A minibinder against a DUF4279 domain-containing protein

The target was a DUF4279 domain-containing protein from Pseudomonadota: MAVFERSQATIRVFGDSLNPEEVTAILGCEPTTSQRMGEEIIGQKTGTVRVARTGLWRLRATQRDPEDLPGQIDELLGRLTDDMRAWSTVRETCQIDLFVGLFMSSGNNGLSISPEHLLALGERGIELGLDIYDHSED

The starting design was a helical minibinder of 72 residues: MSLEEILDKYLPRRHAGEVLEILIEYVEKEKLSEEEVKEIVDFLEDFGDDPDYKDKVKYIIKNLRKYVKKKQ

Predicted structure:
């Protein structure tokens, strides 16, 4: 069965009042990147200064080539707390997702997500978001 | 809502195809010229510096260019 060419997976926490240091302490891991609402972002192409409209805390898994979304879920959750109270605390003011990029290698690719992974994401209140990209061709 | 506000609001949270549809609706509603669409592409490239958005932005730019070519 053909597998996706590659996968990307990031746990993301969004909130207008998000304090990155608090999320780090609660979830038990330093983020890959973070921002507060109101932070300035300078566009490299246009030089335009943008103001962050929400807080963001991100933990990016190692990209997998070929795809290994199950391994990326294990990697991410293995770095983060198992304490459901911690996840519930973050959800009081923030939204949490697992943002997944899947890059097709052919006209038909598929994957399965185990019941264990579905439960792990669900009990933490993590929304699974999938961006699925058609395979490259010219 | 301005282009910057649209991208800040929707690019992080919506899937690439949804953002493209929102941008096409914006282009049509505002009756933007081809040159003004080039400005959209420049703003999108700014977001593409972020690794989380790189592939989204690439997809959106490619398809926005196709949209403009078909409209002509």

The site lay mostly on the target's strands and was rich in arginine, including Arg6, Arg12, Arg50, Arg58 and Arg60. Loops contributed Lys45 and Arg53, while Phe14, Phe99, Phe103 and Tyr133 offered aromatic surfaces. All structures and binding outcomes described here were computed rather than measured. Each round began from the best design so far, and only improvements were carried forward.

In the first round, His15→Arg + Lys56→Glu spared predicted affinity. The binder's loop histidine had hydrogen-bonded to target Asp131 and the Leu130 backbone, whereas arginine formed a salt bridge with target Glu127. Binder Glu56 stayed against target Phe99 but sat near the like charge of Asp131. Gains and losses may have cancelled.

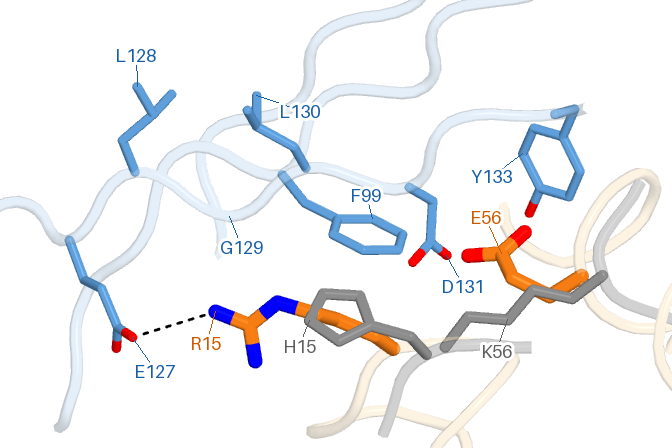
His15→Arg + Lys56→Glu near target Phe99, Glu127 and Asp131, with old side chains gray, new ones orange and target residues blue. These views use one predicted model apiece and draw its polar contacts as dashes; the discussion ignores those that don't recur across predictions.

In a word, the predicted effect of Asp50→Ala + Lys56→Tyr was neutral. Alanine gave up a salt bridge to target Arg58, and tyrosine rested on target Phe99 as lysine had. A new salt bridge from binder Arg13 to target Asp16 may have compensated.

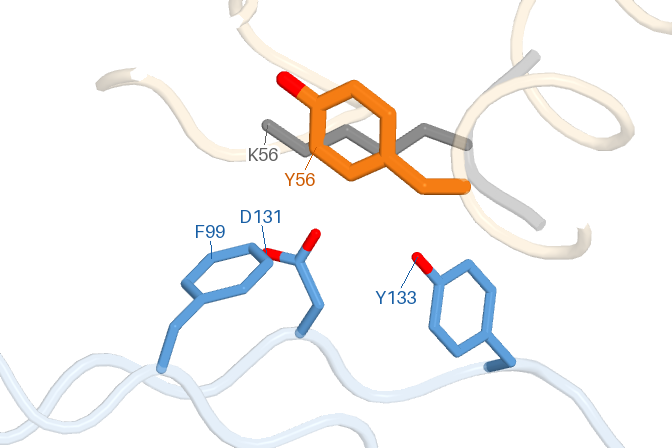
Lys56→Tyr with target Phe99, Asp131 and Tyr133.

Upon Glu4→Asn + Phe43→Gln, the complex was predicted to form more readily, and both mutations were kept. In the binder's first and third helices, Glu4 had lain against target Arg50 and Phe43 against target Thr46; their replacements only grazed these residues. Binder Asp8 settled onto Arg50, but other contacts disappeared, leaving the gain without a clear structural explanation.

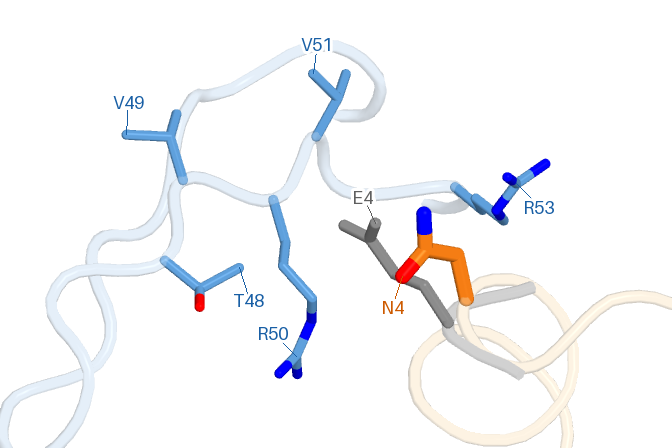
Glu4→Asn with target Arg50, Val51 and Arg53.

The modeled complex suggested that Pro51→Asp + Asp52→Lys loosened binding relative to the best design so far. In the binder's fourth helix, Asp52 had formed salt bridges with target Arg58 and Arg60 and a hydrogen bond with Thr10. Lysine kept none of these, and binder Asp50 also lost its bridge to Arg58. Position 51 still touched Arg60, so the positive charge beside two arginines seemed the likelier cause.

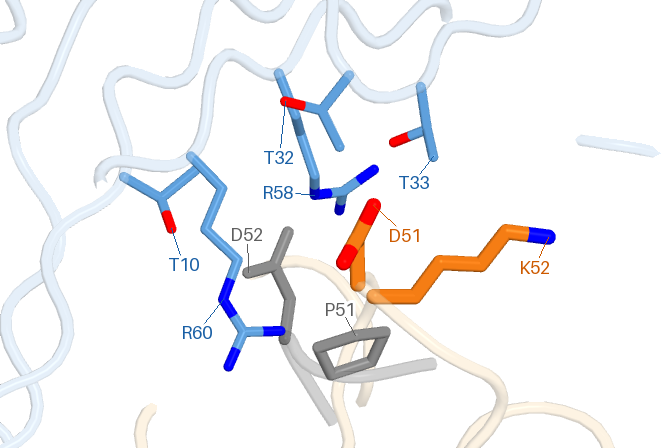
Pro51→Asp + Asp52→Lys with target Thr10, Arg58 and Arg60.

All told, the Asp8→Glu + Ile40→Met variant was predicted to bind no differently. The longer acid in the first helix preserved the salt bridge to target Arg50 and the contact with Arg53. Binder position 40 made no lasting contact with either side chain.

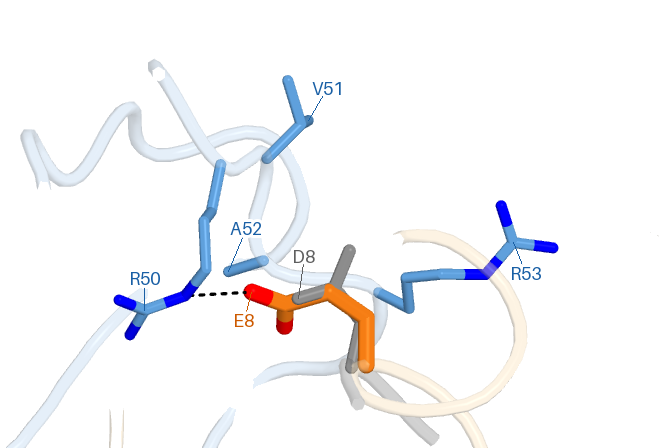
Asp8→Glu with target Arg50 and Arg53.

With Phe47→Ile + Asp55→Pro introduced, computed affinity held steady. Isoleucine, in the third helix, took the ring's place against target Arg50. Proline, in the fourth, surrendered a salt bridge to target Arg6 and a hydrogen bond to Gln8, but stayed on Phe103 and reached Tyr133. That nonpolar contact, with a new backbone hydrogen bond from binder Lys56 to Tyr133, may have repaid the loss.

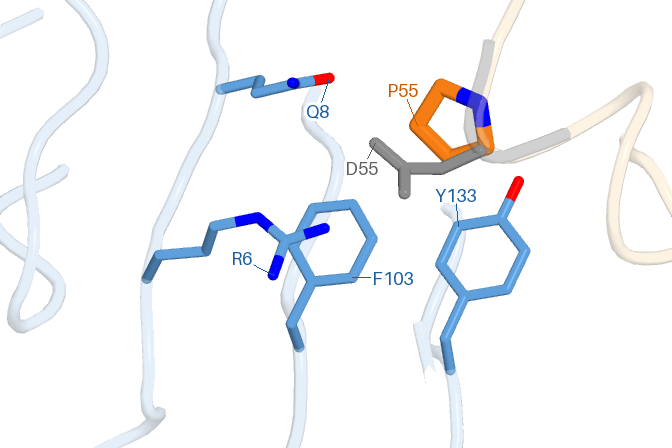
Asp55→Pro with target Arg6, Gln8, Phe103 and Tyr133.

The Arg13→Glu + Asp52→Gly mutations left predicted affinity about the same. Glutamate lay on target Phe14 as arginine had, while glycine abandoned the bridges to target Arg58 and Arg60. Binder Asp52 therefore appeared dispensable here, although new contacts from binder Asn4, Leu7 and Gln43 to target Arg50 may have masked a cost.

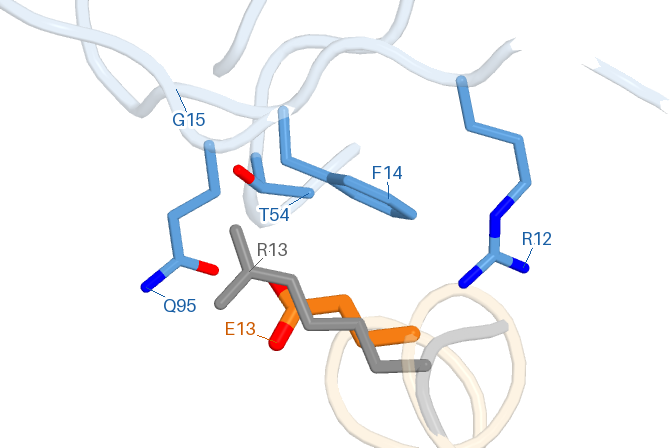
Arg13→Glu with target Arg12, Phe14 and Gln95.

For Asn4→Glu + Phe47→Val, the computed verdict was neutral. Asparagine had only brushed target Arg50 and Arg53, and the restored glutamate found no stable partner. Valine scarcely reached Arg50, where phenylalanine had rested. Elsewhere, contacts were both gained and lost.

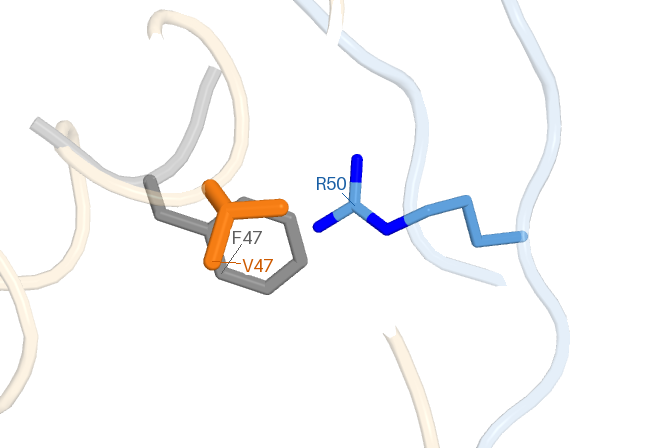
Phe47→Val with target Arg50.

After Pro12→Leu, the complex was expected to form as readily as before. This first-helix position kept its backbone hydrogen bond to target Arg12, and leucine added nonpolar contact with target Phe14 and Leu56. Binder Asp8 meanwhile lost its packing against target Arg50, possibly offsetting the addition.

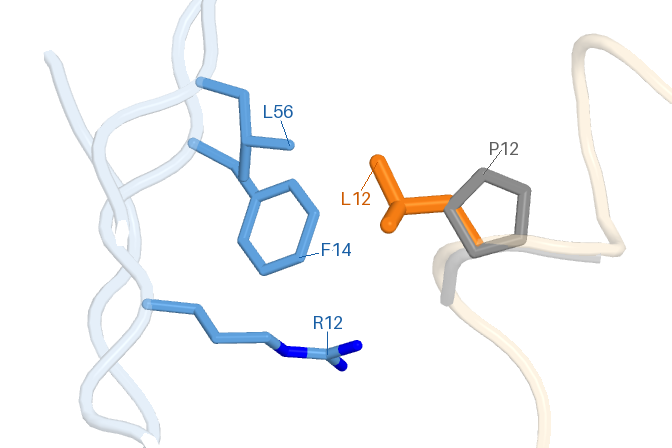
Pro12→Leu with target Arg12, Phe14 and Leu56.

Modeling indicated that Leu7→Lys + Phe47→Val weakened binding. Leucine had sat at the edge of target Arg50, and lysine placed a like charge near it. Valine again made little contact with that arginine, but it had been tolerated in an earlier pairing, so repulsion from lysine was the more plausible cause.

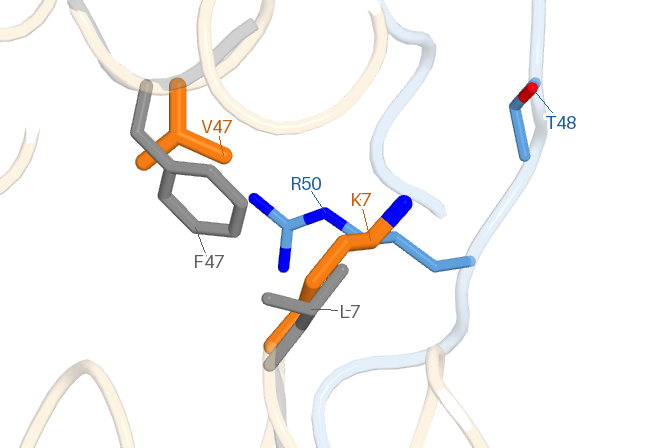
Leu7→Lys + Phe47→Val with target Thr48 and Arg50.

Overall, the Asp8→Glu + Arg14→Gly variant was predicted to bind more strongly, and it became the best design so far. Glutamate retained the bridge to target Arg50 and also reached Val51. In the binder's loop, Arg14 had lacked a steady partner and glycine only skimmed target Phe99, but neighboring Arg13 gained a backbone hydrogen bond to target Arg12. Since Asp8→Glu had been neutral in another pairing, glycine may have helped by letting the loop adjust, though it was never tested alone.

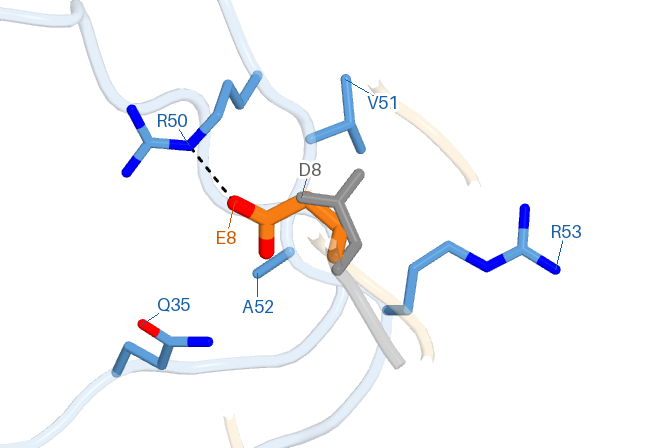
Asp8→Glu with target Arg50, Val51, Ala52 and Arg53.

With Lys58→Arg in the binder's fourth helix, predicted affinity stayed level. Lysine had made no persistent contact, and arginine came near the like charge of target Arg6 without finding a favorable partner.

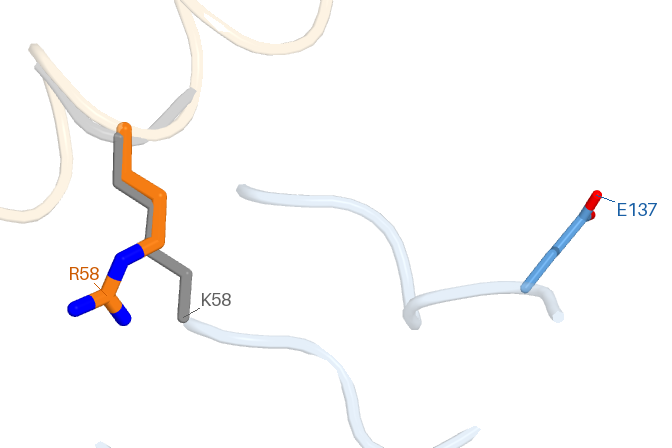
Binder Lys58→Arg with target Glu137.

The Asp52→Arg + Lys62→Arg mutations severely compromised predicted affinity. Binder Arg52 hydrogen-bonded to target Gln35, but replaced the bridges to target Arg58 and Arg60 with a positive charge close to Arg58. Binder Asp50 lost its bridge too, and position 62 lost contact with target Glu137. Taken with the lysine and glycine variants, this suggested that a positive charge at 52 cost more than merely removing the acid.

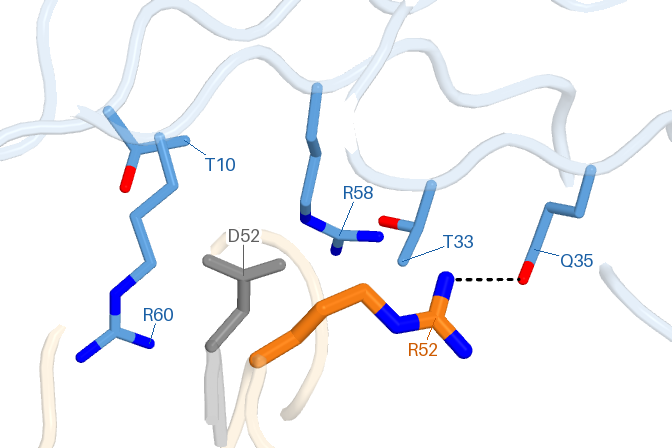
Asp52→Arg with target Gln35, Arg58 and Arg60.

Summed up in a word, the prediction for Asp55→Tyr was worse. Tyrosine lay against target Arg6, Gln8 and Phe103 but lost aspartate's salt bridge and hydrogen bond. Proline had lost these too without a net penalty, perhaps because that variant gained contacts with target Tyr133, which this one did not.

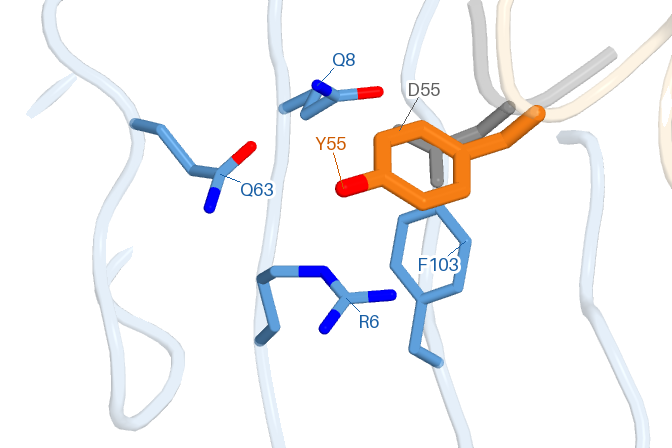
Asp55→Tyr with target Arg6, Gln8 and Phe103.

Upon Phe47→Val alone, the modeled complex formed more readily, and the mutation was kept. Valine now rested on target Arg50, as phenylalanine had. Binder Leu7 also met Arg50, Glu8 reached target Ala52, and Asn4 hydrogen-bonded to the backbone of target Val51. The smaller side chain may have let the first helix settle closer. The earlier valine variants each lacked Asn4 or Leu7 and predated Glu8 and Gly14, which could explain why they showed no benefit.

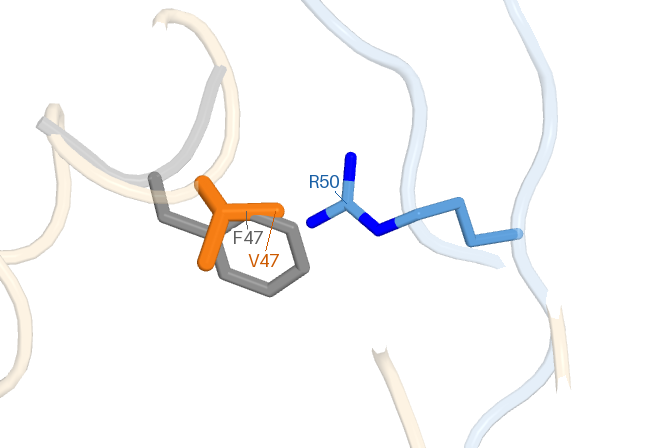
Phe47→Val beside target Arg50.

The model suggested that Glu8→Ile + Arg13→Tyr greatly loosened binding. Isoleucine still touched target Arg50 and Arg53 but lost the salt bridge and the contacts with Val51 and Ala52, and binder Asn4 lost its hydrogen bond. Tyrosine left target Phe14 and Gln95 for Thr54. Both mutations removed polar interactions, and their shares of the loss could not be separated.

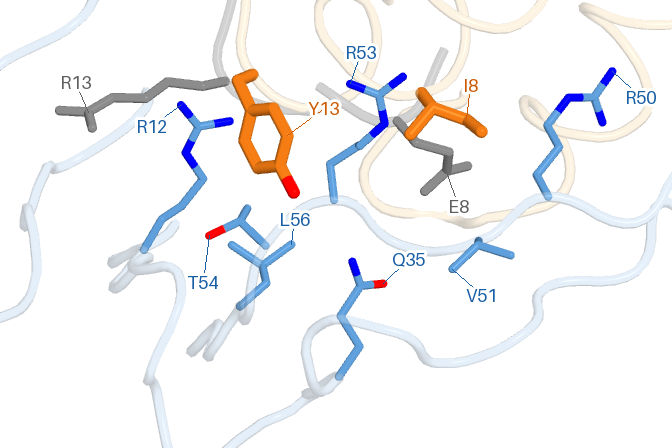
Glu8→Ile + Arg13→Tyr with target Arg12, Arg50, Arg53 and Thr54.

The best design overall carried Glu4→Asn + Asp8→Glu + Arg14→Gly + Phe43→Gln + Phe47→Val. It was predicted to bind far better than the start, with a confidently modeled interface, and had this sequence: MSLNEILEKYLPRGHAGEVLEILIEYVEKEKLSEEEVKEIVDQLEDVGDDPDYKDKVKYIIKNLRKYVKKKQ

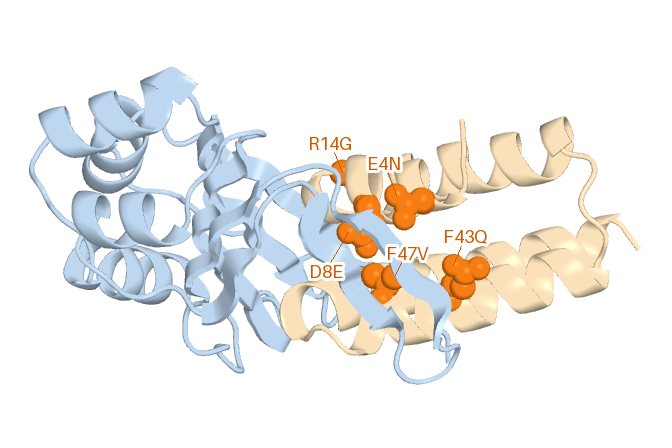
The final complex, with the target pale blue, the binder pale orange and side chains that differ from the start as orange spheres.

The predictions favored a binder that met this basic site with well-placed acids. Around target Arg50, the preferred combination was glutamate at binder position 8, asparagine at 4, leucine at 7 and a compact valine at 47. Gly14 and Gln43 belonged to improving pairs, though neither was isolated. Binder Asp52 paired with target Arg58 and Arg60, and Asp55 with target Arg6 and Gln8, although glycine and proline, respectively, were tolerated in paired mutations. The interface also rested on binder Arg13 against target Phe14, His15 against target Asp131, and the untested Asp46, which hydrogen-bonded to the target backbone from Gln44 to Thr46.

The predictions disfavored variants with a positive charge at binder position 7 or 52, tyrosine at 55, or isoleucine at 8 together with tyrosine at 13. Extra nonpolar contact at 12 brought no computed gain, and valine at 47 helped in only one of the sequence backgrounds tried.